# A minibinder against a bacterial GIY-YIG nuclease family protein

Target sequence: MEEWHLYLVRTRAGALYTGVAKDVDRRLVEHEASKGKGAKYLRSKGPFKLTYQARIGSRALALKVEAGVKRLSKQKKEELVAAKPKREALLKILAIQSSA

Starting binder, 93 residues: PREGEPISPEELARFERRFRRERRAGERLLRFAEREVSPEVAFDLDMQQQELESLLDDIPRSPRARRLRRDLRRFLRDFRRAFRRFLRRLAAQ

Co-folded model of the target and the binder:
């Protein structure tokens, strides 16, 4: 069974980047280790700090959650970082149906 | 609230420099994306799009910042369109 996570990381400029991954720790290591890729893009955006993570489930649901979080204003994303809602609370905040 | 706060000339200049830096980074990524269609480039484009969106959120809606916000919105709209085209190319591989 897939175990996808929604995460937020803070970039050097203070932005909150929204992403999804099966292994957030490994993904963060990849963010920090990236050199020369995309014309040195990721190096210019680090260091990255993990500020929020939630276990979601399937890839399809995680992608819906990711899209919902990306649409939030920065202030609303900061509220997520502060409240750290678990899966069900996050889905409710985003108005995403969790029952199958 | 940010909408009610005056923006100082120094603060506006900082946002203008940040926009110029992010615009150049975005333009460079889009040119690179013409040559390489891969999930790694998609990730970089996504990160840059989110950075531009964050910048737009950070800039006060002051009259003094009106032109800056308009230019950023235009660039972001064009960037989003290019990224969607890129994703279609990636899916077609």
């Amino acid at each position: 069974m897939e175990e996808w996570h929604l995460y937020l990381v803070r970039t050097r400029a203070g932005a909150l980047y929204t992403g999804v991954a099966k292994d957030v720790d490994r993904r963060l290591v990849e963010h920090e280790a990236s050199k020369g890729k995309g014309a040195k893009y990721l190096r210019s955006k680090g260091p990255f700090k993990l500020t929020y993570q939630a276990r979601i489930g399937s890839r399809a649901l995680a992608l819906k959650v990711e899209a919902g979080v990306k649409r939030l204003s920065k202030q609303k994303k900061e509220e997520l970082v502060a409240a750290k809602p678990k899966r069900e609370a996050l889905l409710k905040i985003l108005a995403i149906q969790s029952s199958a | 609230p940010r909408e009610g706060e005056p923006i100082s000339p120094e603060e506006l200049a900082r946002f203008e420099r940040r926009f110029r830096r992010e615009r150049r980074a975005g333009e460079r990524l889009l040119r690179f994306a013409e040559r390489e269609v891969s999930p790694e480039v998609a990730f970089d484009l996504d990160m840059q799009q989110q950075e531009l969106e964050s910048l737009l959120d950070d800039i006060p809606r002051s009259p003094r910042a009106r032109r800056l916000r308009r230019d950023l919105r235009r660039f972001l709209r064009d960037f989003r369109r290019a990224f969607r085209r890129f994703l279609r190319r990636l899916a077609a591989q």

The site on this GIY-YIG nuclease family protein combined strand residues, including Ala15, Tyr17 and Thr18, with helical residues, including His31, Tyr41, Leu42, Lys45, Lys70 and Lys74. Helix 2 of the starting binder lay across it, with helix 1 alongside near the target's Tyr41 and Lys45.

All structures and effects on binding described here were computed, not measured. Each step made one or two substitutions in the current lead, the best binder up to that point, and was compared with it.

## Around the target's Tyr41 and Lys45

Our calculations indicated that the first step, Arg18→Gln with Ala25→Glu in helix 1, favored complex formation. Position 18 only grazed the target's Ala13, before and after. Glu25 just reached the target's Tyr41, where alanine had made no lasting contact, and the binder's Ser54 gained a hydrogen bond to the target's Lys74. Both substitutions made the binder more negative, which may have suited this lysine-rich site, though neither was tested alone. Both were carried forward.

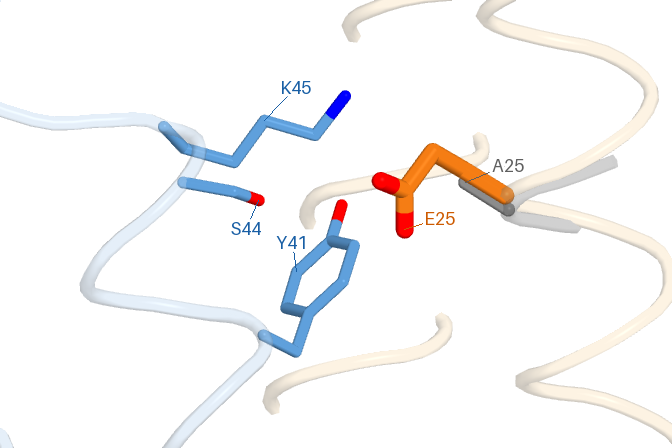
Ala25→Glu near the target's Tyr41, Ser44 and Lys45, with the old side chain in gray, the new one in orange and target residues in blue. In every panel, a dashed line is a polar contact in that particular model; the description keeps to bonds found in a majority of the models.

Met47→Val, in helix 2, was expected to weaken binding and was dropped. Methionine had nestled among the target's Tyr17, Tyr41, Lys45 and Phe48, whereas valine reached only Tyr17 and Lys45. The binder's Leu29 and Asp44 also lost touch with that Tyr41. A long, flexible side chain probably fitted this aromatic patch better than a branched one.

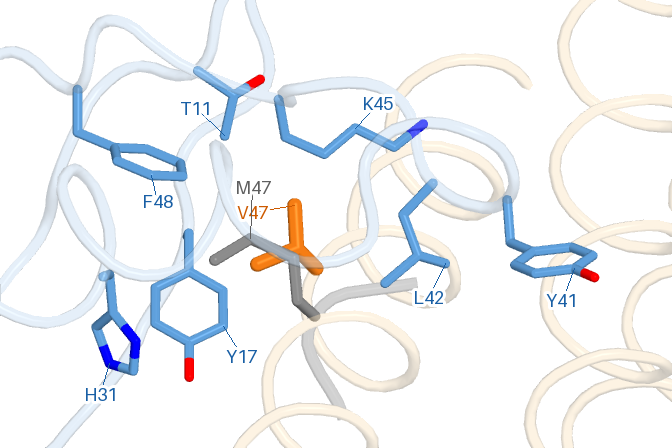
Met47→Val among the target's Tyr17, Tyr41, Lys45 and Phe48.

The modeled complex suggested that Gln48→Glu, in helix 2, tightened binding. Glutamate kept glutamine's hydrogen bonds and packing with the target's Tyr41, and turned a hydrogen bond to the target's Lys45 into a salt bridge. Adding a complementary charge without changing shape was the likely benefit. Glu48 joined the lead.

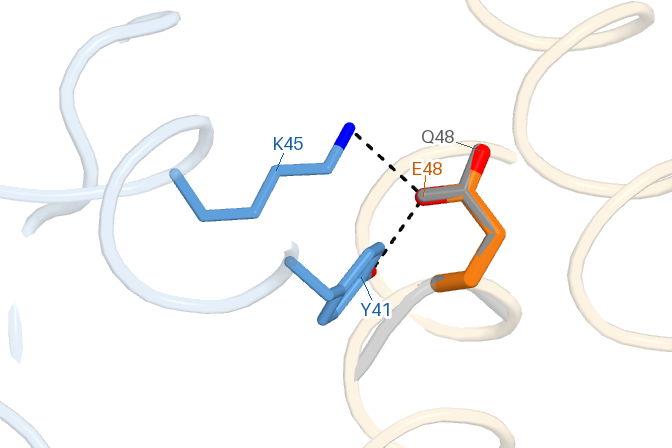
Gln48→Glu beside the target's Tyr41 and Lys45.

## The target's Tyr17 and the charged flanks

Asp46→Leu, in helix 2, probably left the binder holding the target far less tightly, and it was discarded. Aspartate had formed a hydrogen bond to the target's Tyr17 and a salt bridge with its Lys70, despite lying near its Glu66. The variant could not be placed reliably, but leucine can make neither bond, so these likely outweighed any repulsion between the acids.

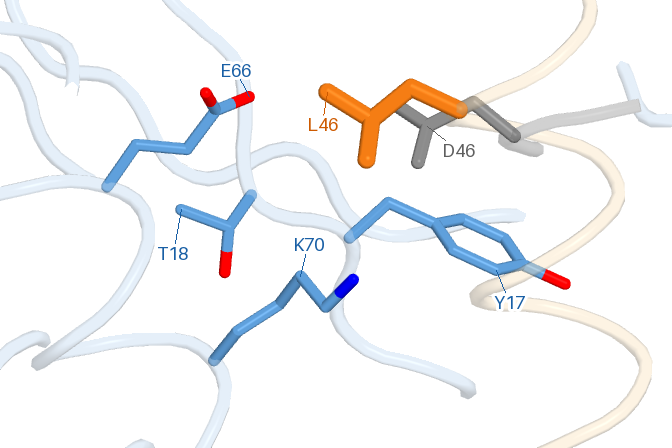
Asp46→Leu with the target's Tyr17, Glu66 and Lys70.

The variant with Glu22→Lys and Glu25→Lys in helix 1 behaved in the model as a compromised binder and was not kept. Position 22 lost its salt bridge with the target's Lys45 and merely brushed its Ala13, while Lys25 skimmed target residues Leu42 to Ser44. The binder's Leu29 and Asp44 came away from the target's Tyr41. Two charge reversals beside a basic patch plausibly outweighed the few contacts gained elsewhere.

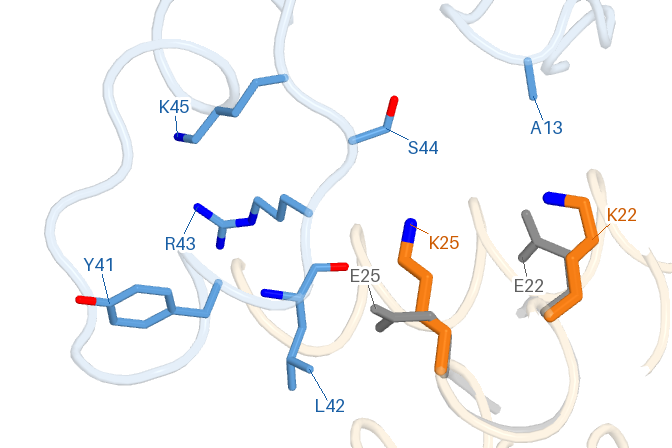
Glu22→Lys and Glu25→Lys with the target's Ala13 and Tyr41 through Lys45.

Our calculations indicated that Leu29→Glu in helix 1, together with Glu48→Arg, was roughly neutral toward complex formation, so the lead stood. Arg48 lost the bonds to the target's Tyr41 and put a positive charge near its Lys45. The binder shifted, and Glu29 gave up leucine's contact with that tyrosine to bridge to the lysine, replacing binder residues 22 and 48 as its partner. One substitution may have compensated for the other.

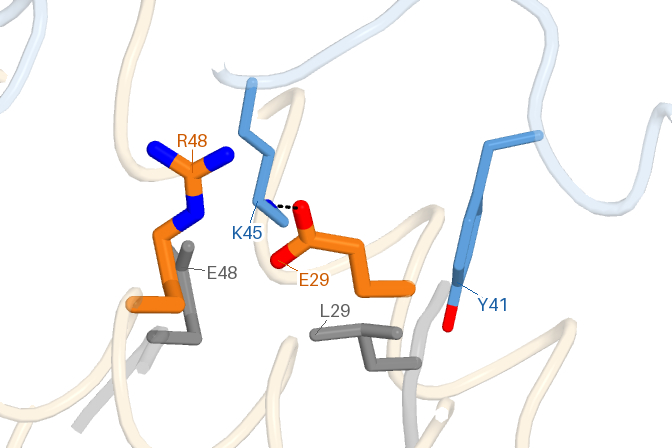
Leu29→Glu and Glu48→Arg near the target's Tyr41 and Lys45.

Phe43→Trp with Glu51→Lys, both in helix 2, was expected to weaken binding greatly, and neither was retained. Phe43 had sat against the target's Tyr17, His31 and Leu42, while Glu51 had hydrogen-bonded to its Thr11 and leaned on its Lys45. No trustworthy arrangement emerged for the variant. The larger ring may not have fitted, the new lysine may have been repelled, or both.

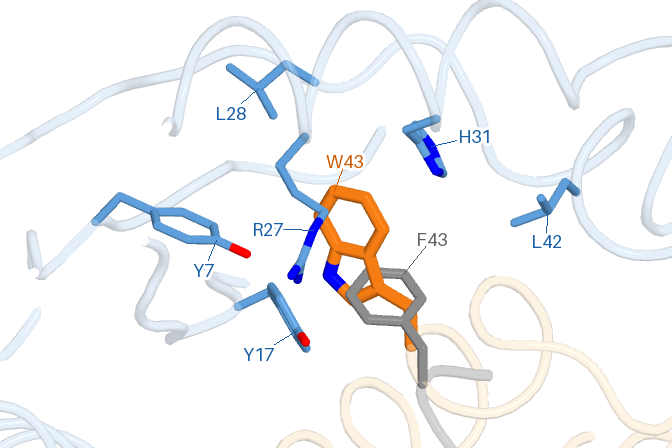
Phe43→Trp among the target's Tyr17, His31 and Leu42.

## Helix 2 along the target's strand

The modeled complex suggested that Gln50→Met with Ser54→Trp loosened binding considerably, and the pair was set aside. Gln50 had touched the target's Tyr17, Thr18 and Lys70 and hydrogen-bonded to the Thr18 backbone. Methionine lay along target residues Ala15 to Tyr17 without that bond. Trp54 added nonpolar contact but lost serine's hydrogen bond to the target's Lys74, and the binder's Asp57 let go of that lysine too. Extra packing apparently could not replace these polar links.

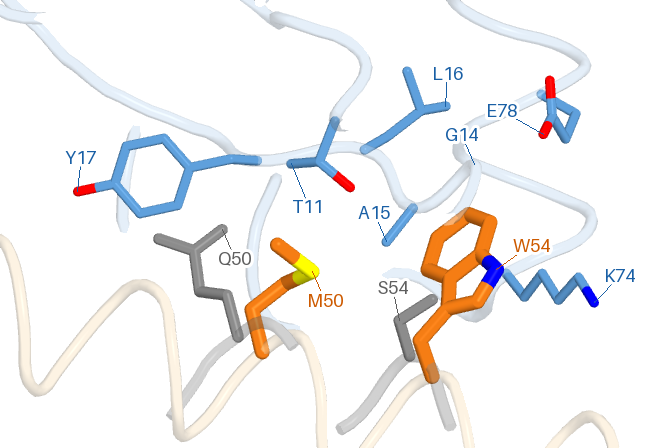
Gln50→Met and Ser54→Trp with the target's Ala15, Leu16, Tyr17 and Lys74.

Phe43→Tyr with Ser54→Ala probably left the binder attached much less tightly, and the lead was unchanged. Tyrosine hydrogen-bonded to the target's Arg27 in place of phenylalanine's contacts with Tyr17, His31 and Leu42, suggesting that the pocket preferred a plain ring. Alanine, for its part, lost the bond to the target's Lys74 and scarcely met its Ala15. Either loss could have mattered.

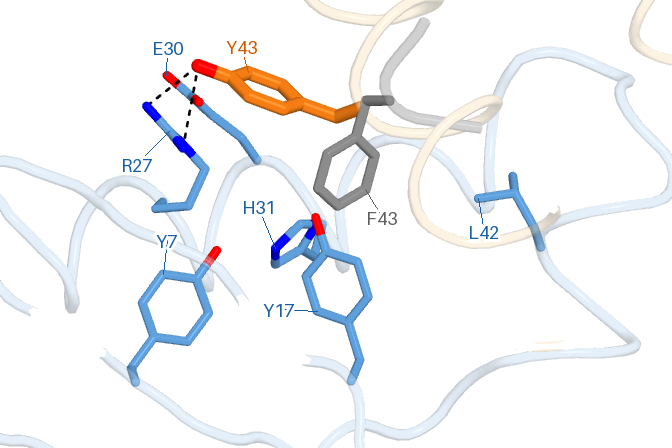
Phe43→Tyr near the target's Tyr17, Arg27, His31 and Leu42.

The variant with Glu22→Leu and Asp46→Glu was predicted to be a severely compromised binder and was abandoned. Its placement was too uncertain to read contacts from. Leucine could not keep the salt bridge to the target's Lys45. Glutamate preserved the charge at position 46, but its extra methylene may have misaligned the bonds to the target's Tyr17 and Lys70.

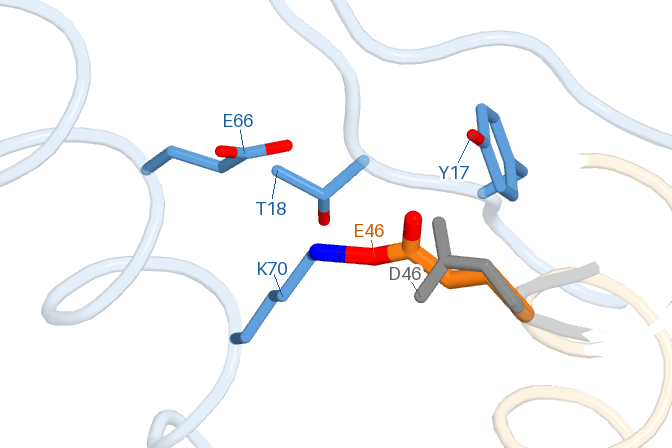
Asp46→Glu with the target's Tyr17, Glu66 and Lys70.

Our calculations indicated that Glu22→Ser with Gln50→Ser strongly disfavored complex formation, so neither was adopted. Ser22 made no lasting contact in place of the bridge to the target's Lys45. Ser50 only grazed the target's Ala15 and Tyr17 and missed the Thr18 backbone. Although polar, serine seemed too short for either role.

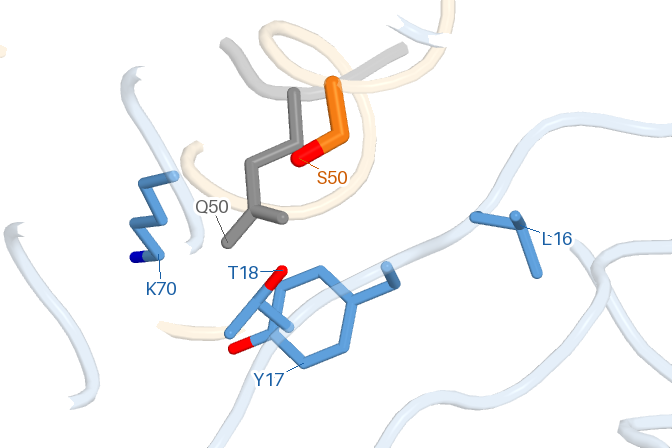
Gln50→Ser beside the target's Tyr17, Thr18 and Lys70.

Met47→Leu with Asp58→Glu was expected to weaken binding sharply and was not carried forward. Glu58 kept aspartate's salt bridge with the target's Lys74. Leucine touched the target's Tyr17, Lys45 and Phe48 but not its Tyr41, and the binder's Glu48 lost all its interactions with that tyrosine. This pointed toward branching at position 47 as the problem, without isolating it.

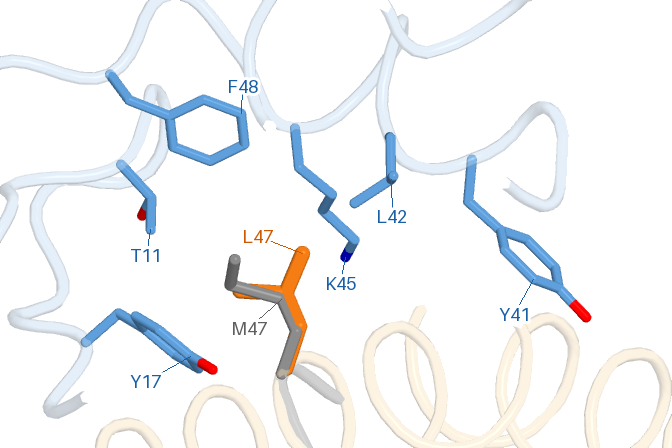
Met47→Leu among the target's Tyr17, Tyr41, Lys45 and Phe48.

## The periphery and the length of helix 2

The modeled complex suggested that Phe32→Leu in helix 1, with Leu87→Gln in helix 3, tightened binding. Neither position touched the target consistently in the current lead or in the variant. The binder's Met47 added contacts with the target's Leu42 and Lys45, so the effect may have been indirect, but the contacts offered no clear mechanism. Both substitutions entered the lead.

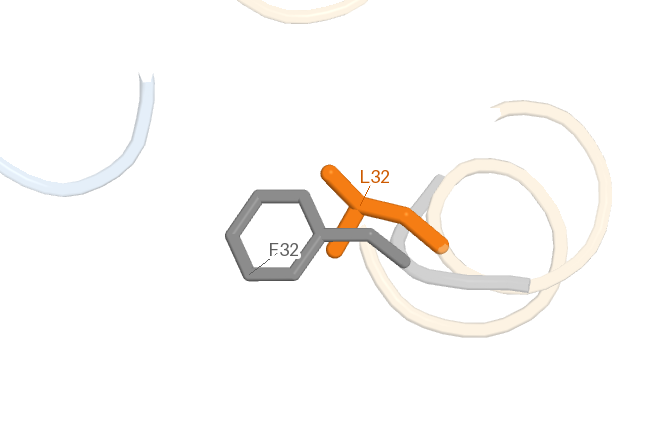
Phe32→Leu, with no target residue close enough to be drawn.

Phe43→Leu with Asp58→Asn probably left the binder gripping the target far less tightly, and both were dropped. Leucine met the target's Arg27 instead of its Tyr17, His31 and Leu42, so nonpolar character alone seemed insufficient for that pocket. Neutral Asn58 lost the salt bridge with the target's Lys74, and the binder's Ser54 and Asp57 lost their hydrogen bonds to that residue. Two separate parts of the interface thus loosened together.

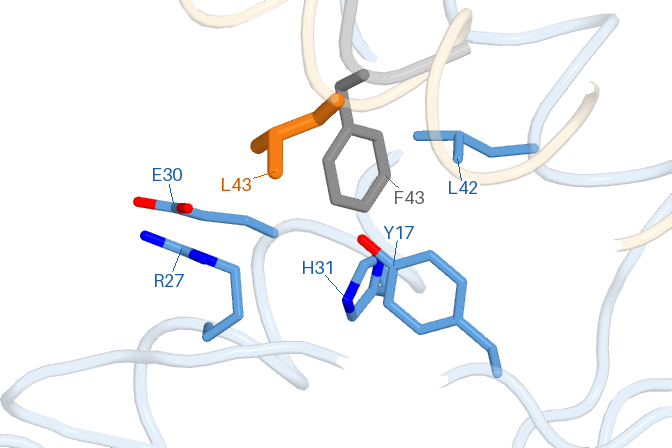
Phe43→Leu near the target's Tyr17, Arg27, His31 and Leu42.

The variant with Gln50→Asn and Asp57→Arg behaved computationally as a heavily compromised binder and was not kept. Asparagine, one carbon shorter than glutamine, touched only the target's Tyr17 and missed the Thr18 backbone. Arg57 lost aspartate's hold on the target's Lys74, perhaps through charge repulsion. The binder shifted, bringing its Pro39 against the target's Trp4, Val20 and Leu63 while losing contacts with Tyr41, Leu42 and Lys45.

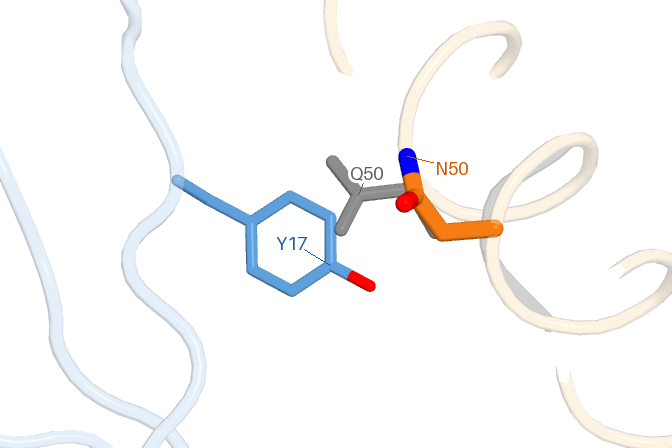
Gln50→Asn beside the target's Tyr17, with the old binder laid onto the new pose.

Our calculations indicated that Glu22→Leu with Met47→Ile strongly disfavored complex formation, and the lead stayed as it was. Leu22 lost the salt bridge with the target's Lys45, although the binder's Glu25 formed one instead. Isoleucine kept all of methionine's partners except the target's Leu42. Branching may again have fitted poorly, but these modest contact changes did not account for so large an effect.

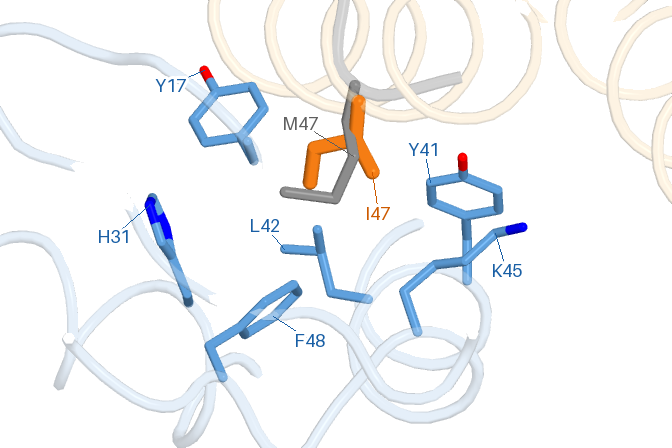
Met47→Ile among the target's Tyr17, Tyr41, Leu42, Lys45 and Phe48.

Asp57→Ala was expected to weaken binding and was discarded. Alanine still rested against the target's Lys74, but aspartate's hydrogen bond to that residue's backbone was gone. With no other substitution present, the loss of this bond, or of the negative charge, was the likely cause.

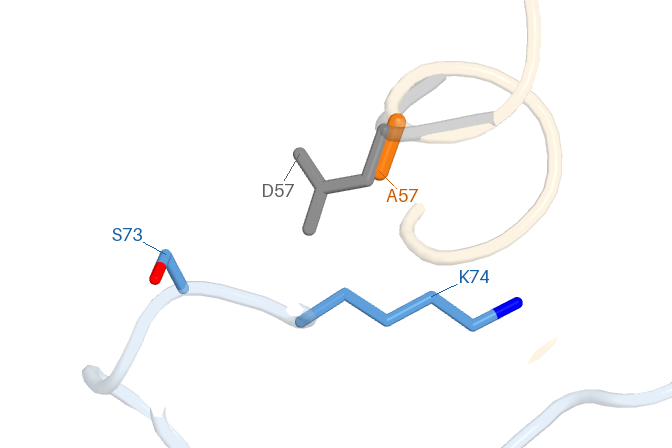
Asp57→Ala beside the target's Ser73 and Lys74.

The modeled complex suggested that Asp44→Leu with Gln50→Phe, both in helix 2, loosened binding substantially, and neither was retained. Leu44 touched the target's Gly38 and Leu42 as well as aspartate's partner, Tyr41, but the binder's Met47 lost contact with both Tyr41 and Leu42. Phe50 lay along target residues Ala15 to Tyr17. Like every replacement at position 50, it lacked the bond to the target's Thr18 backbone, a plausible common cause.

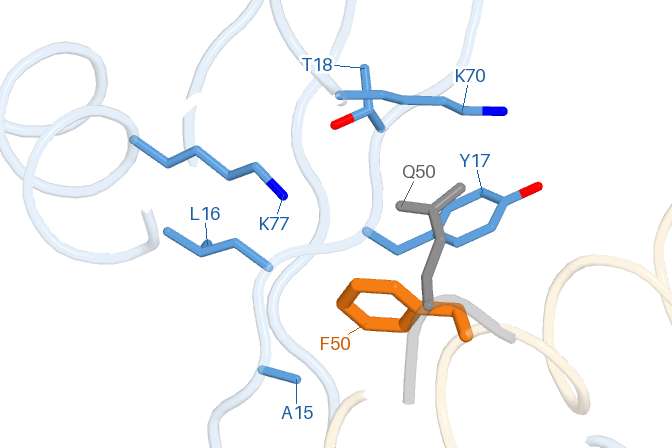
Gln50→Phe with the target's Ala15 through Thr18 and Lys70.

## The resulting design

The best design overall carried Arg18→Gln, Ala25→Glu, Phe32→Leu, Gln48→Glu and Leu87→Gln. It was predicted to bind far better than the starting binder, with a confidently modeled interface.

Final sequence: PREGEPISPEELARFERQFRRERREGERLLRLAEREVSPEVAFDLDMEQQELESLLDDIPRSPRARRLRRDLRRFLRDFRRAFRRFQRRLAAQ

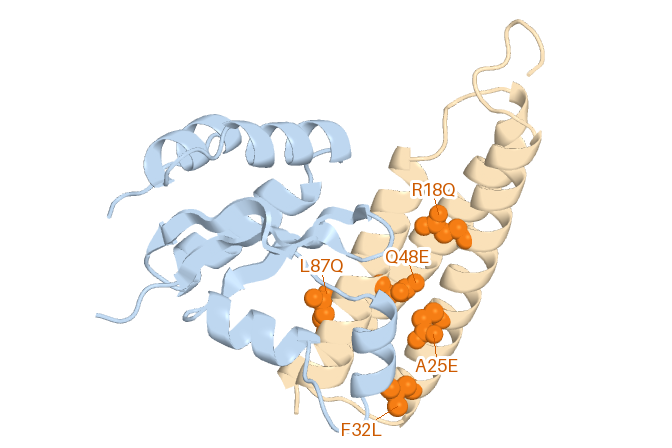
The whole final complex, with the target in pale blue, the binder in pale orange and side chains that differ from the start as orange spheres.

## What the target wants from a binder

The predictions favored a helix 2 with a nonpolar center surrounded by precisely placed polar groups. Binder position 43 did best as phenylalanine against the target's Tyr17, His31 and Leu42, and position 47 as unbranched methionine among its Tyr17, Tyr41 and Phe48. Asp46 supplied a short acid for the target's Tyr17 and Lys70, and Gln50 an amide long enough to reach its Thr18 backbone. Positions 43 and 50 were only ever changed alongside others, so their preferences were less certain than those seen in single substitutions at 46, 47, 48 and 57.

On the flanks, the predictions favored acids facing the target's lysines: binder Glu22 and Glu48 at Lys45, with Glu25 and Glu51 nearby, and binder Asp57 and Asp58 at Lys74, supported by the small hydroxyl side chain of Ser54. They argued against adding positive charge there without a compensating acid, branching at position 47, altering the ring at 43, shortening the side chain at 50, and trading hydrogen bonds for nonpolar bulk.